Computed effects of paired edits in an antibody Fv against a TGS domain protein

The target is a TGS domain protein from an unclassified Candidatus Bathyarchaeota, and the binder is an antibody Fv.

Target sequence: MFKILNMIRVYTKEPGEREPSSKPFILRKDTTIMDLARQIHSDFYENFSYAKVWSKRLPFSPQKVGPAFILEDGDVVEIHTK

Starting design, heavy chain then light chain, each numbered sequentially from its first residue: VH: QVQLTESGPGLVAPSQSLSITCTVSGFSLTDYSVHWVRQPPGKGLEWLVVIYVTGITHYNSALKSRLSISKDNSKSQVFLKMNSLQTDDTAMYYCARNNPMDYWGQGTTLTVSS VL: DIELTQSPATLSVTPGDSVSLSCRASQSVLNSLHWYQQKSHESPRLLIKYVAQSLSGIPSRFSGSGSGTDFTLSINSVETEDFGMYFCQQNYNFTLTFGGGTKLEIK

A model of the two together, with the target as the first chain:
Amino acid sequence: MFKILNMIRVYTKEPGEREPSSKPFILRKDTTIMDLARQIHSDFYENFSYAKVWSKRLPFSPQKVGPAFILEDGDVVEIHTK
Amino acid sequence: QVQLTESGPGLVAPSQSLSITCTVSGFSLTDYSVHWVRQPPGKGLEWLVVIYVTGITHYNSALKSRLSISKDNSKSQVFLKMNSLQTDDTAMYYCARNNPMDYWGQGTTLTVSS
Amino acid sequence: DIELTQSPATLSVTPGDSVSLSCRASQSVLNSLHWYQQKSHESPRLLIKYVAQSLSGIPSRFSGSGSGTDFTLSINSVETEDFGMYFCQQNYNFTLTFGGGTKLEIK
Repeated sequence: MFKILNMIRVYTKEPGEREPSSKPFILRKDTTIMDLARQIHSDFYENFSYAKVWSKRLPFSPQKVGPAFILEDGDVVEIHTK
Repeated sequence: QVQLTESGPGLVAPSQSLSITCTVSGFSLTDYSVHWVRQPPGKGLEWLVVIYVTGITHYNSALKSRLSISKDNSKSQVFLKMNSLQTDDTAMYYCARNNPMDYWGQGTTLTVSS
Repeated sequence: DIELTQSPATLSVTPGDSVSLSCRASQSVLNSLHWYQQKSHESPRLLIKYVAQSLSGIPSRFSGSGSGTDFTLSINSVETEDFGMYFCQQNYNFTLTFGGGTKLEIK
């Protein structure tokens, strides 16, 4: 059902927490880490340093990634600020 | 089998425009982004542009005024246009899938010569 | 733009030698650094993504290491099929860049 609308589900994780959020952000395909940071809070966008991503497409998770990393359905993202 | 194939005019005169087509098979343009990368003879690789799944694009800033990318998902084709060609635009032109680019076409040679 | 500087420009080696190819970024790219091989008259081939993650079908003699600004591609016991060009590439930001390449050639 969800993929019918060109949408993805991306979960967030706070630094220091063990579990990701129970509710995802609903985002369009091609959404970047920076786009997500902007949707969470302007401080995350303005003070972005890096993100950790857990993704099924990666053989290793998490990976530290920059602002242009493209998100996919089911990704878990932990944003780190300066 | 994932395959990308470039086709273009081969030889063009200076000041004219380039149109090259990347035809893909084995995957959908609704699932993967496509990039254009060029390589002048004997030189390294220069990234030109990407078109993402939803049609969002990013261009090499040095070339943005001369480049245009588009696609037709139903035809499995990606199109690159470049205006105001000069001799230093002579290169092999590749299309490639994903980021980082996991599948590449065999390339098409463009020669810009008067 | 993030500049990637590869060194040396050329490595001349005998099959069986082990070598390291260097890529240095003008600013941190974290782990967003990838390696490609290009043999003569062929298209580039992705070898390693995200510093150290080998693609399926890549020989185990290829490995990557590094982080931030300094990265290394290592080839343990070079084989004759390994000669060619090697490029690093970053996708940390929206403008992708390649290094200038290192030519691996037979001594």

Every structure and every binding effect described here is inferred by computation; none has been observed in an experiment.

The first variant carries heavy-chain V53->Y and light-chain Y92->F. It is predicted to diminish binding greatly, and the starting design remains the best design so far. V53 sits in CDR-H2, where it lies against target K29 and its backbone hydrogen-bonds to target D30. Y92, in CDR-L3, rests on target G66 and P67 and shares a backbone-to-backbone hydrogen bond with target A68. The model finds no dependable placement for the variant, so its new contacts cannot be read. One possible reason is that a bulky tyrosine at heavy-chain 53 does not fit where valine did, but the pair leaves this open.

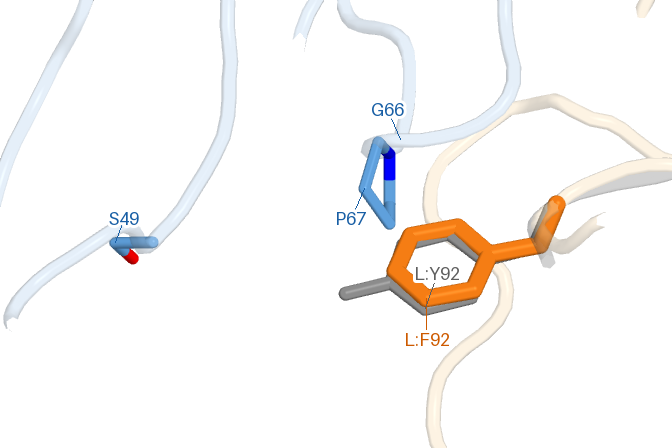
Close-up of light-chain Y92->F, with the old side chain gray, the new one orange and target residues S49, G66 and P67 blue, the variant being laid onto the earlier design's pose. Only one of the repeated predictions is pictured each time, with dashes for its possible hydrogen bonds; a bond that most other predictions lack is treated as absent in the text.

The next variant combines heavy-chain T54->N with light-chain L30->V, again on the starting design. It is expected to be a far weaker binder, and neither edit is kept. T54, in CDR-H2, touches target K29 and D30 and hydrogen-bonds to D30 through both its backbone and its side chain. L30, in CDR-L1, covers target Y50 and V65. Valine is smaller than leucine and may cover less of that patch, but the predicted pose is too uncertain to show what either edit does.

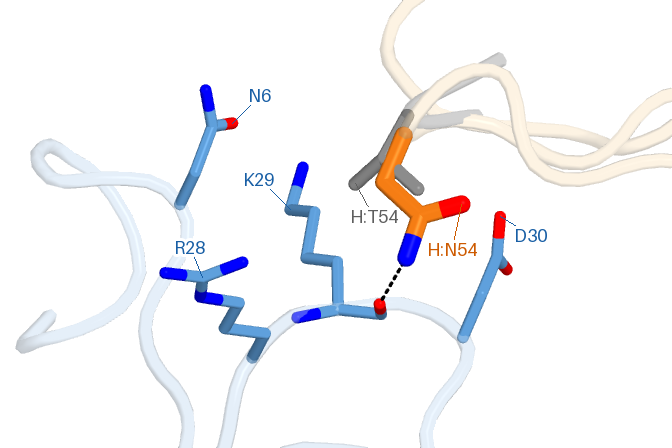
Close-up of heavy-chain T54->N with target residues N6, R28, K29 and D30.

Heavy-chain Y52->R is now paired with light-chain Y92->F. This variant is predicted to boost binding plainly, and both edits are carried forward. At position 52, in CDR-H2, tyrosine rests on target D30 and I70; arginine instead forms salt bridges with target D30 and D35 and hydrogen-bonds to the D30 backbone. A positive side chain facing two acids is a likely reason for the gain. It comes even though heavy-chain D31 gives up its salt bridge with target K29. At light-chain 92, phenylalanine keeps every listed contact of tyrosine, so the hydroxyl seems dispensable.

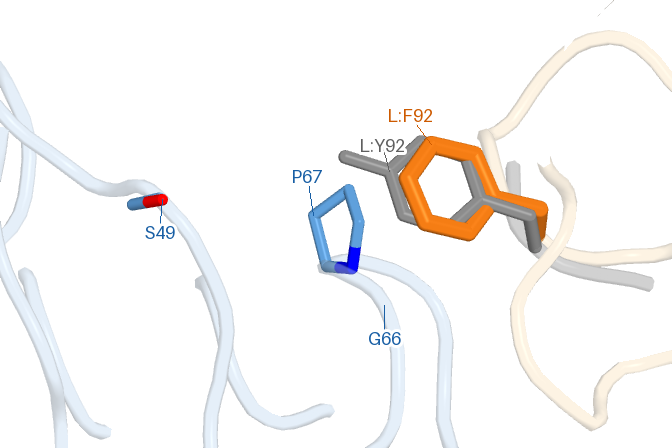
Close-up of light-chain Y92->F with target residues S49, G66 and P67.

Two neighbors in CDR-H2 change together in the following variant: heavy-chain R52->T and V53->T. The variant is expected to reduce affinity severely, so the best design so far keeps R52 and V53. Threonine carries no charge and cannot replace the arginine's salt bridges to target D30 and D35, which probably accounts for part of the loss. V53, which lies against D30 and hydrogen-bonds to it through its backbone, also becomes more polar. No reliable pose emerges, and the two effects cannot be separated.

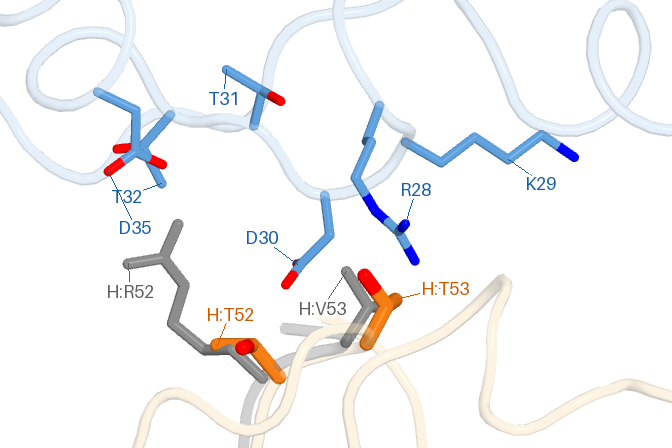
Close-up of heavy-chain R52->T and V53->T with target residues R28, K29, D30, T31, T32 and D35, the variant being laid onto the earlier design's pose.

Attention moves to CDR-L1 with light-chain L30->F and N31->G. Predicted binding is essentially unchanged, and the best design so far stands. L30 rests on target K64 and V65; phenylalanine covers Y50 and K64 instead. N31 makes only light contact with target Q63 and K64, while glycine gains a backbone-to-backbone hydrogen bond with K64. Light-chain Y50, Q53 and F92 also pick up contacts. Nothing in the contacts explains why these additions bring no predicted gain.

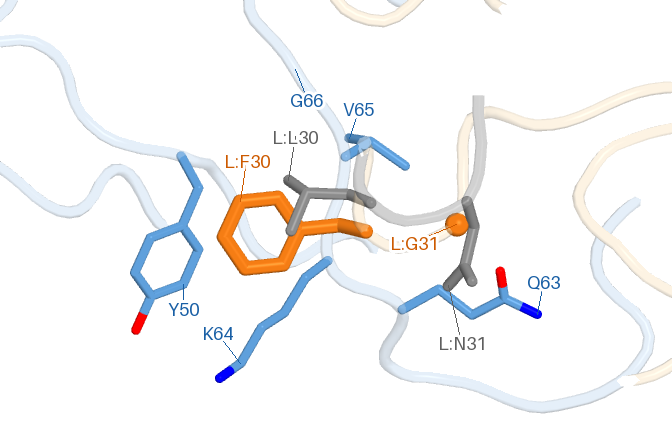
Close-up of light-chain L30->F and N31->G with target residues Y50, Q63, K64, V65 and G66.

Heavy-chain S33->N and light-chain F94->M form the next pair. The variant is predicted to diminish binding, and both edits are dropped. S33, in CDR-H1, has only a light touch on target D30, and asparagine adds little more than a brush with I70. The larger change is in CDR-L3, where F94 lies against target T32, M34, P67 and A68 but methionine keeps only A68. Losing a broad aromatic face is a plausible cause, although heavy-chain contacts to K29 and D30 weaken as well.

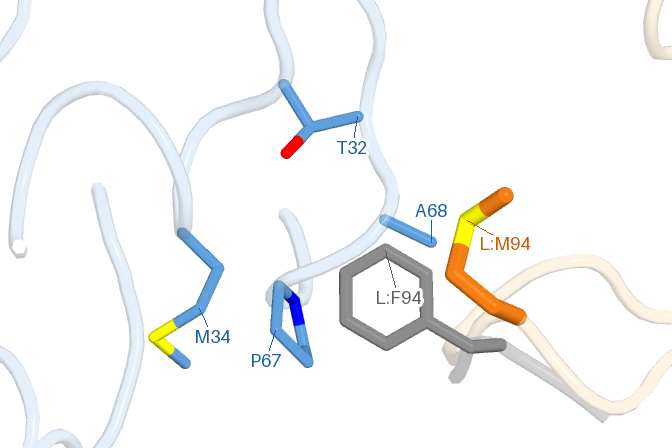
Close-up of light-chain F94->M with target residues T32, M34, P67 and A68.

With heavy-chain T30->S and light-chain N31->Y, predicted affinity stays about level, and the best design so far is retained. Heavy-chain 30, in CDR-H1, sits at the edge of target N6 and R28, and serine makes the same faint contacts as threonine. At light-chain 31, tyrosine reaches target F60 and Q63, where asparagine barely meets Q63 and K64. The extra aromatic surface earns no predicted advantage, perhaps because this position lies at the margin of the interface.

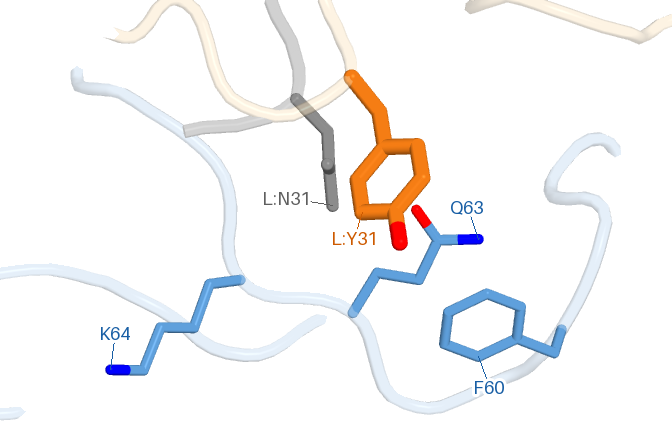
Close-up of light-chain N31->Y with target residues F60, Q63 and K64.

Heavy-chain D31->P and R52->G are tried together. The result is expected to be a much weaker binder, and neither edit is carried forward. D31, in CDR-H1, lies against target K29, which proline only grazes. At position 52, glycine has no side chain with which to keep arginine's salt bridges to target D30 and D35 or its hydrogen bond to the D30 backbone. Heavy-chain V53 and T54 gain contacts with K29, and T54 gains a backbone hydrogen bond to D30, but these do not compensate. Two charged side chains disappear at once, so the loss cannot be divided between them.

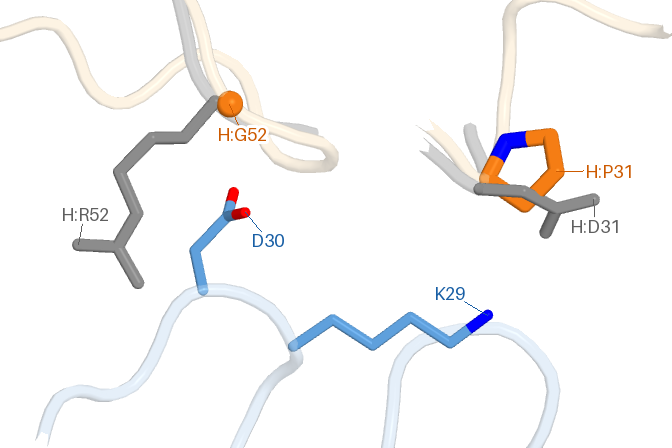
Close-up of heavy-chain R52->G and D31->P with target residues K29 and D30, the old binder being laid onto the new pose.

Light-chain L30->I and F94->P come next. The pair is predicted to diminish binding drastically, leaving the best design so far in place. L30 covers target K64 and V65, and F94 spans T32, M34, P67 and A68. Proline lacks the aromatic ring that makes the second set of contacts, which may be the heavier loss. The model does not settle on a placement, however, so the part played by isoleucine is unknown.

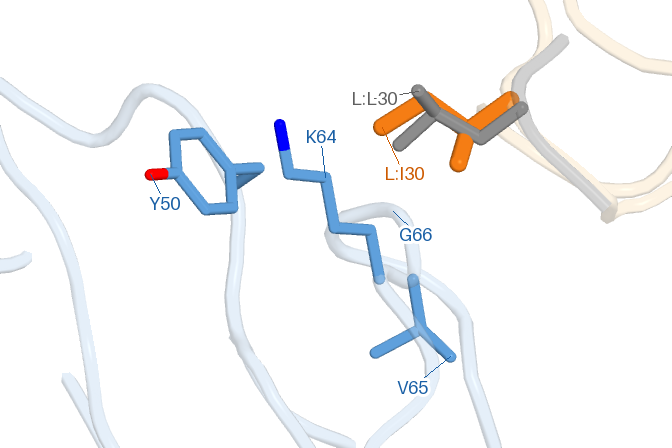
Close-up of light-chain L30->I with target residues Y50, K64, V65 and G66.

In CDR-L2, light-chain Y50->N and Q53->P are introduced together. This variant is expected to match the best design so far, which is kept. Y50 rests on target F69, but asparagine has no lasting contact there. Q53 lies on target P59, and proline merely skims it. Contacts are lost without a predicted cost, which suggests that this edge of the interface contributes little in this design.

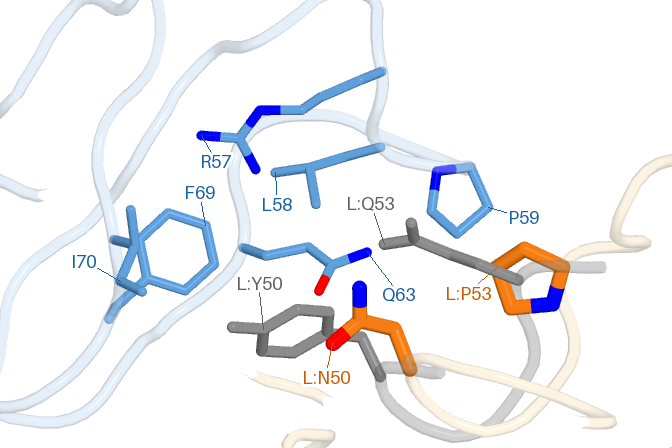
Close-up of light-chain Q53->P and Y50->N with target residues R57, L58, P59, Q63, F69 and I70.

The pair of heavy-chain T54->Y and light-chain L30->M is predicted to enhance affinity plainly, and both edits are carried forward. In the best design so far, T54 only brushes target R28; tyrosine spreads over R28, K29 and D30. At light-chain 30, methionine covers target Y50 and K64 in place of K64 and V65. Heavy-chain D31 regains a salt bridge with K29, while R52 keeps D30 but gives up D35. The tyrosine's larger contact area is a likely contributor, though methionine may share the credit.

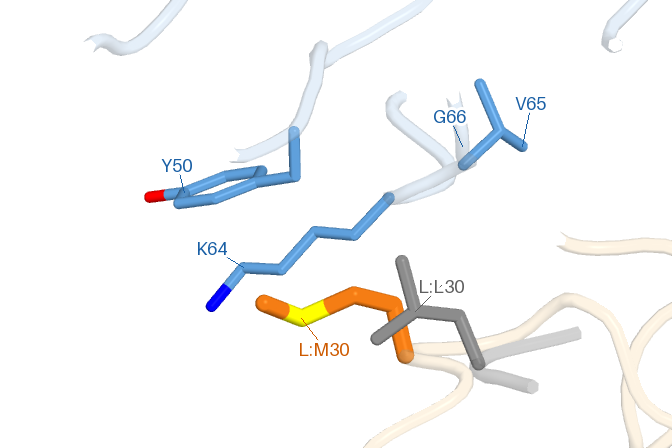
Close-up of light-chain L30->M with target residues Y50, K64, V65 and G66.

Heavy-chain V53->I and light-chain N31->Q follow. The variant is expected to be a stronger binder, and it becomes the best design so far. Isoleucine, slightly larger than valine but equally nonpolar, touches target K29 as well as D30. Glutamine keeps asparagine's hydrogen bonds to the K64 backbone, one from its own backbone and one from its side chain, and adds contact with Q63. Both changes lengthen a side chain without altering its character, which may explain the gain; the pair does not show which matters more.

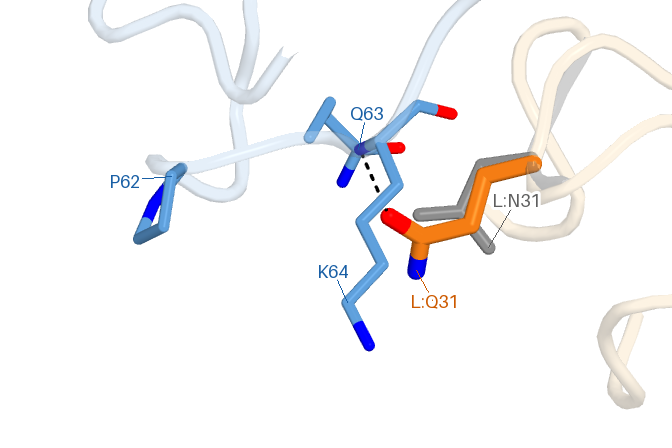
Close-up of light-chain N31->Q with target residues P62, Q63 and K64.

Light-chain Y50->R and F92->H are then combined. They are predicted to diminish binding, and neither is kept. Y50 now lies against target L58, V65 and F69; arginine holds only F69 and adds a hydrogen bond to Q63. Histidine at 92 keeps G66, P67 and the backbone bond with A68 but leaves V65. Light-chain Q31 also loses its contacts with K64. More polar side chains beside nonpolar target residues may be the problem, but the effects remain entangled.

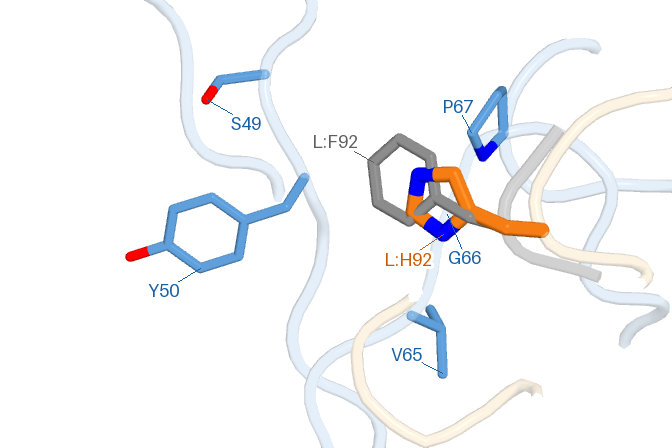
Close-up of light-chain F92->H with target residues S49, Y50, V65, G66 and P67.

A variant with heavy-chain Y54->Q and light-chain F94->H is expected to reduce affinity sharply, and the best design so far is unchanged. Glutamine holds on to target D30 but abandons R28 and K29, which tyrosine also covers. Histidine keeps A68 but loses T32 and P67. Each edit swaps a large aromatic side chain for a smaller, more polar one, a reasonable explanation for the drop, though the shares are unknown.

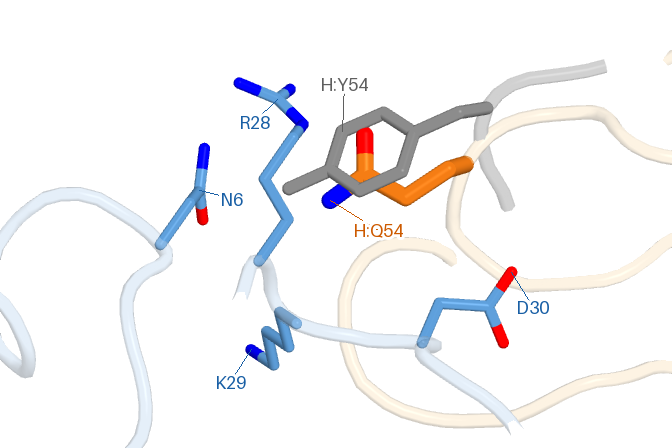
Close-up of heavy-chain Y54->Q with target residues N6, R28, K29 and D30.

Light-chain A52->L and F94->E make up another pair. The variant is predicted to be a weaker binder, and both edits are set aside. A52, in CDR-L2, rests on target F60, and leucine does the same. Glutamate at 94 has only a faint contact with A68, where phenylalanine covers T32, P67 and A68. A charged side chain suits nonpolar P67 and A68 poorly, so this edit is the likelier source of the loss.

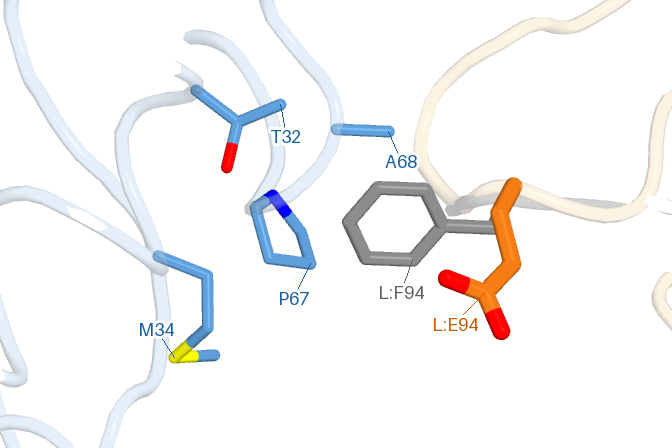
Close-up of light-chain F94->E with target residues T32, M34, P67 and A68.

Light-chain Q31->N and F94->Y are tested together, and predicted binding holds steady, so neither edit is adopted. Asparagine retains the hydrogen bonds to the K64 backbone but loses contact with Q63. Tyrosine keeps T32 and A68, adds a hydrogen bond to T32 and gives up P67. Retaining an aromatic ring at 94 may be why little changes.

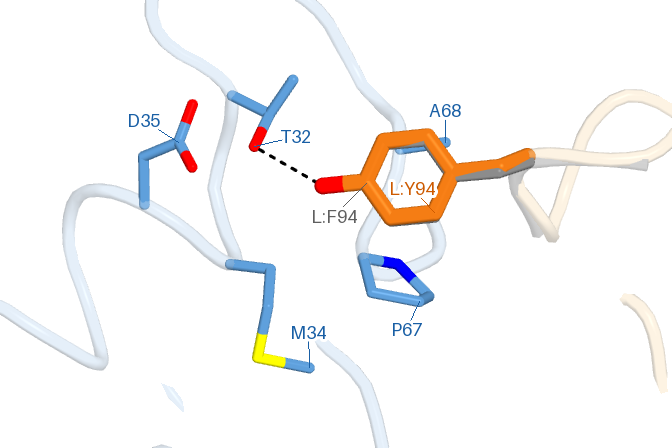
Close-up of light-chain F94->Y with target residues T32, M34, D35, P67 and A68.

The overall best is therefore the design with heavy-chain Y52->R, V53->I and T54->Y and light-chain L30->M, N31->Q and Y92->F. It is predicted to bind far more strongly than the starting design.

Final design: VH: QVQLTESGPGLVAPSQSLSITCTVSGFSLTDYSVHWVRQPPGKGLEWLVVIRIYGITHYNSALKSRLSISKDNSKSQVFLKMNSLQTDDTAMYYCARNNPMDYWGQGTTLTVSS VL: DIELTQSPATLSVTPGDSVSLSCRASQSVMQSLHWYQQKSHESPRLLIKYVAQSLSGIPSRFSGSGSGTDFTLSINSVETEDFGMYFCQQNFNFTLTFGGGTKLEIK

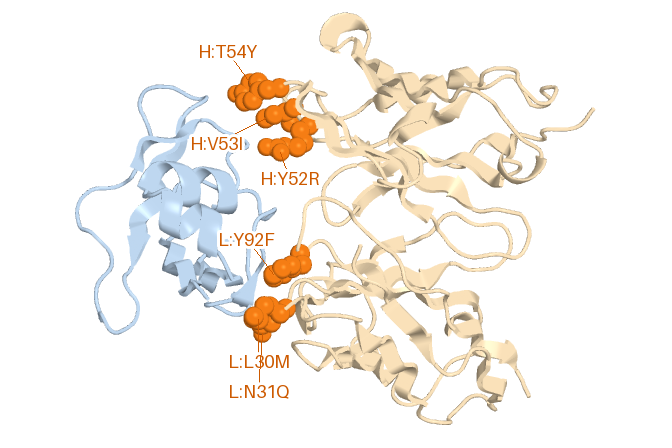
The whole final complex, with the target pale blue, the binder pale orange and the side chains that differ from the start shown as orange spheres.

Overall, the predictions favor a binder that grips this target from two sides. On the heavy chain, CDR-H2 meets the charged stretch R28 to D30: arginine at 52 answers D30, a mid-sized nonpolar residue suits 53, and a broad aromatic suits 54. Uncharged replacements at 52 and small or polar ones at 54 appear only in losing variants once those residues are in place, though always alongside another edit. D31 can pair with K29 and is best left alone.

On the light chain, position 94 calls for an aromatic ring; phenylalanine and tyrosine hold up, while methionine, proline, histidine and glutamate all occur in weaker variants. Phenylalanine serves well at 92 beside V65, G66 and P67. Position 30 accepts methionine, leucine or phenylalanine, whereas valine and isoleucine appear only in failed pairs and remain doubtful. Position 31 is tolerant, with glutamine a sound choice near Q63 and K64. At 50, losing tyrosine is not always costly, but arginine is best avoided until it is tested alone.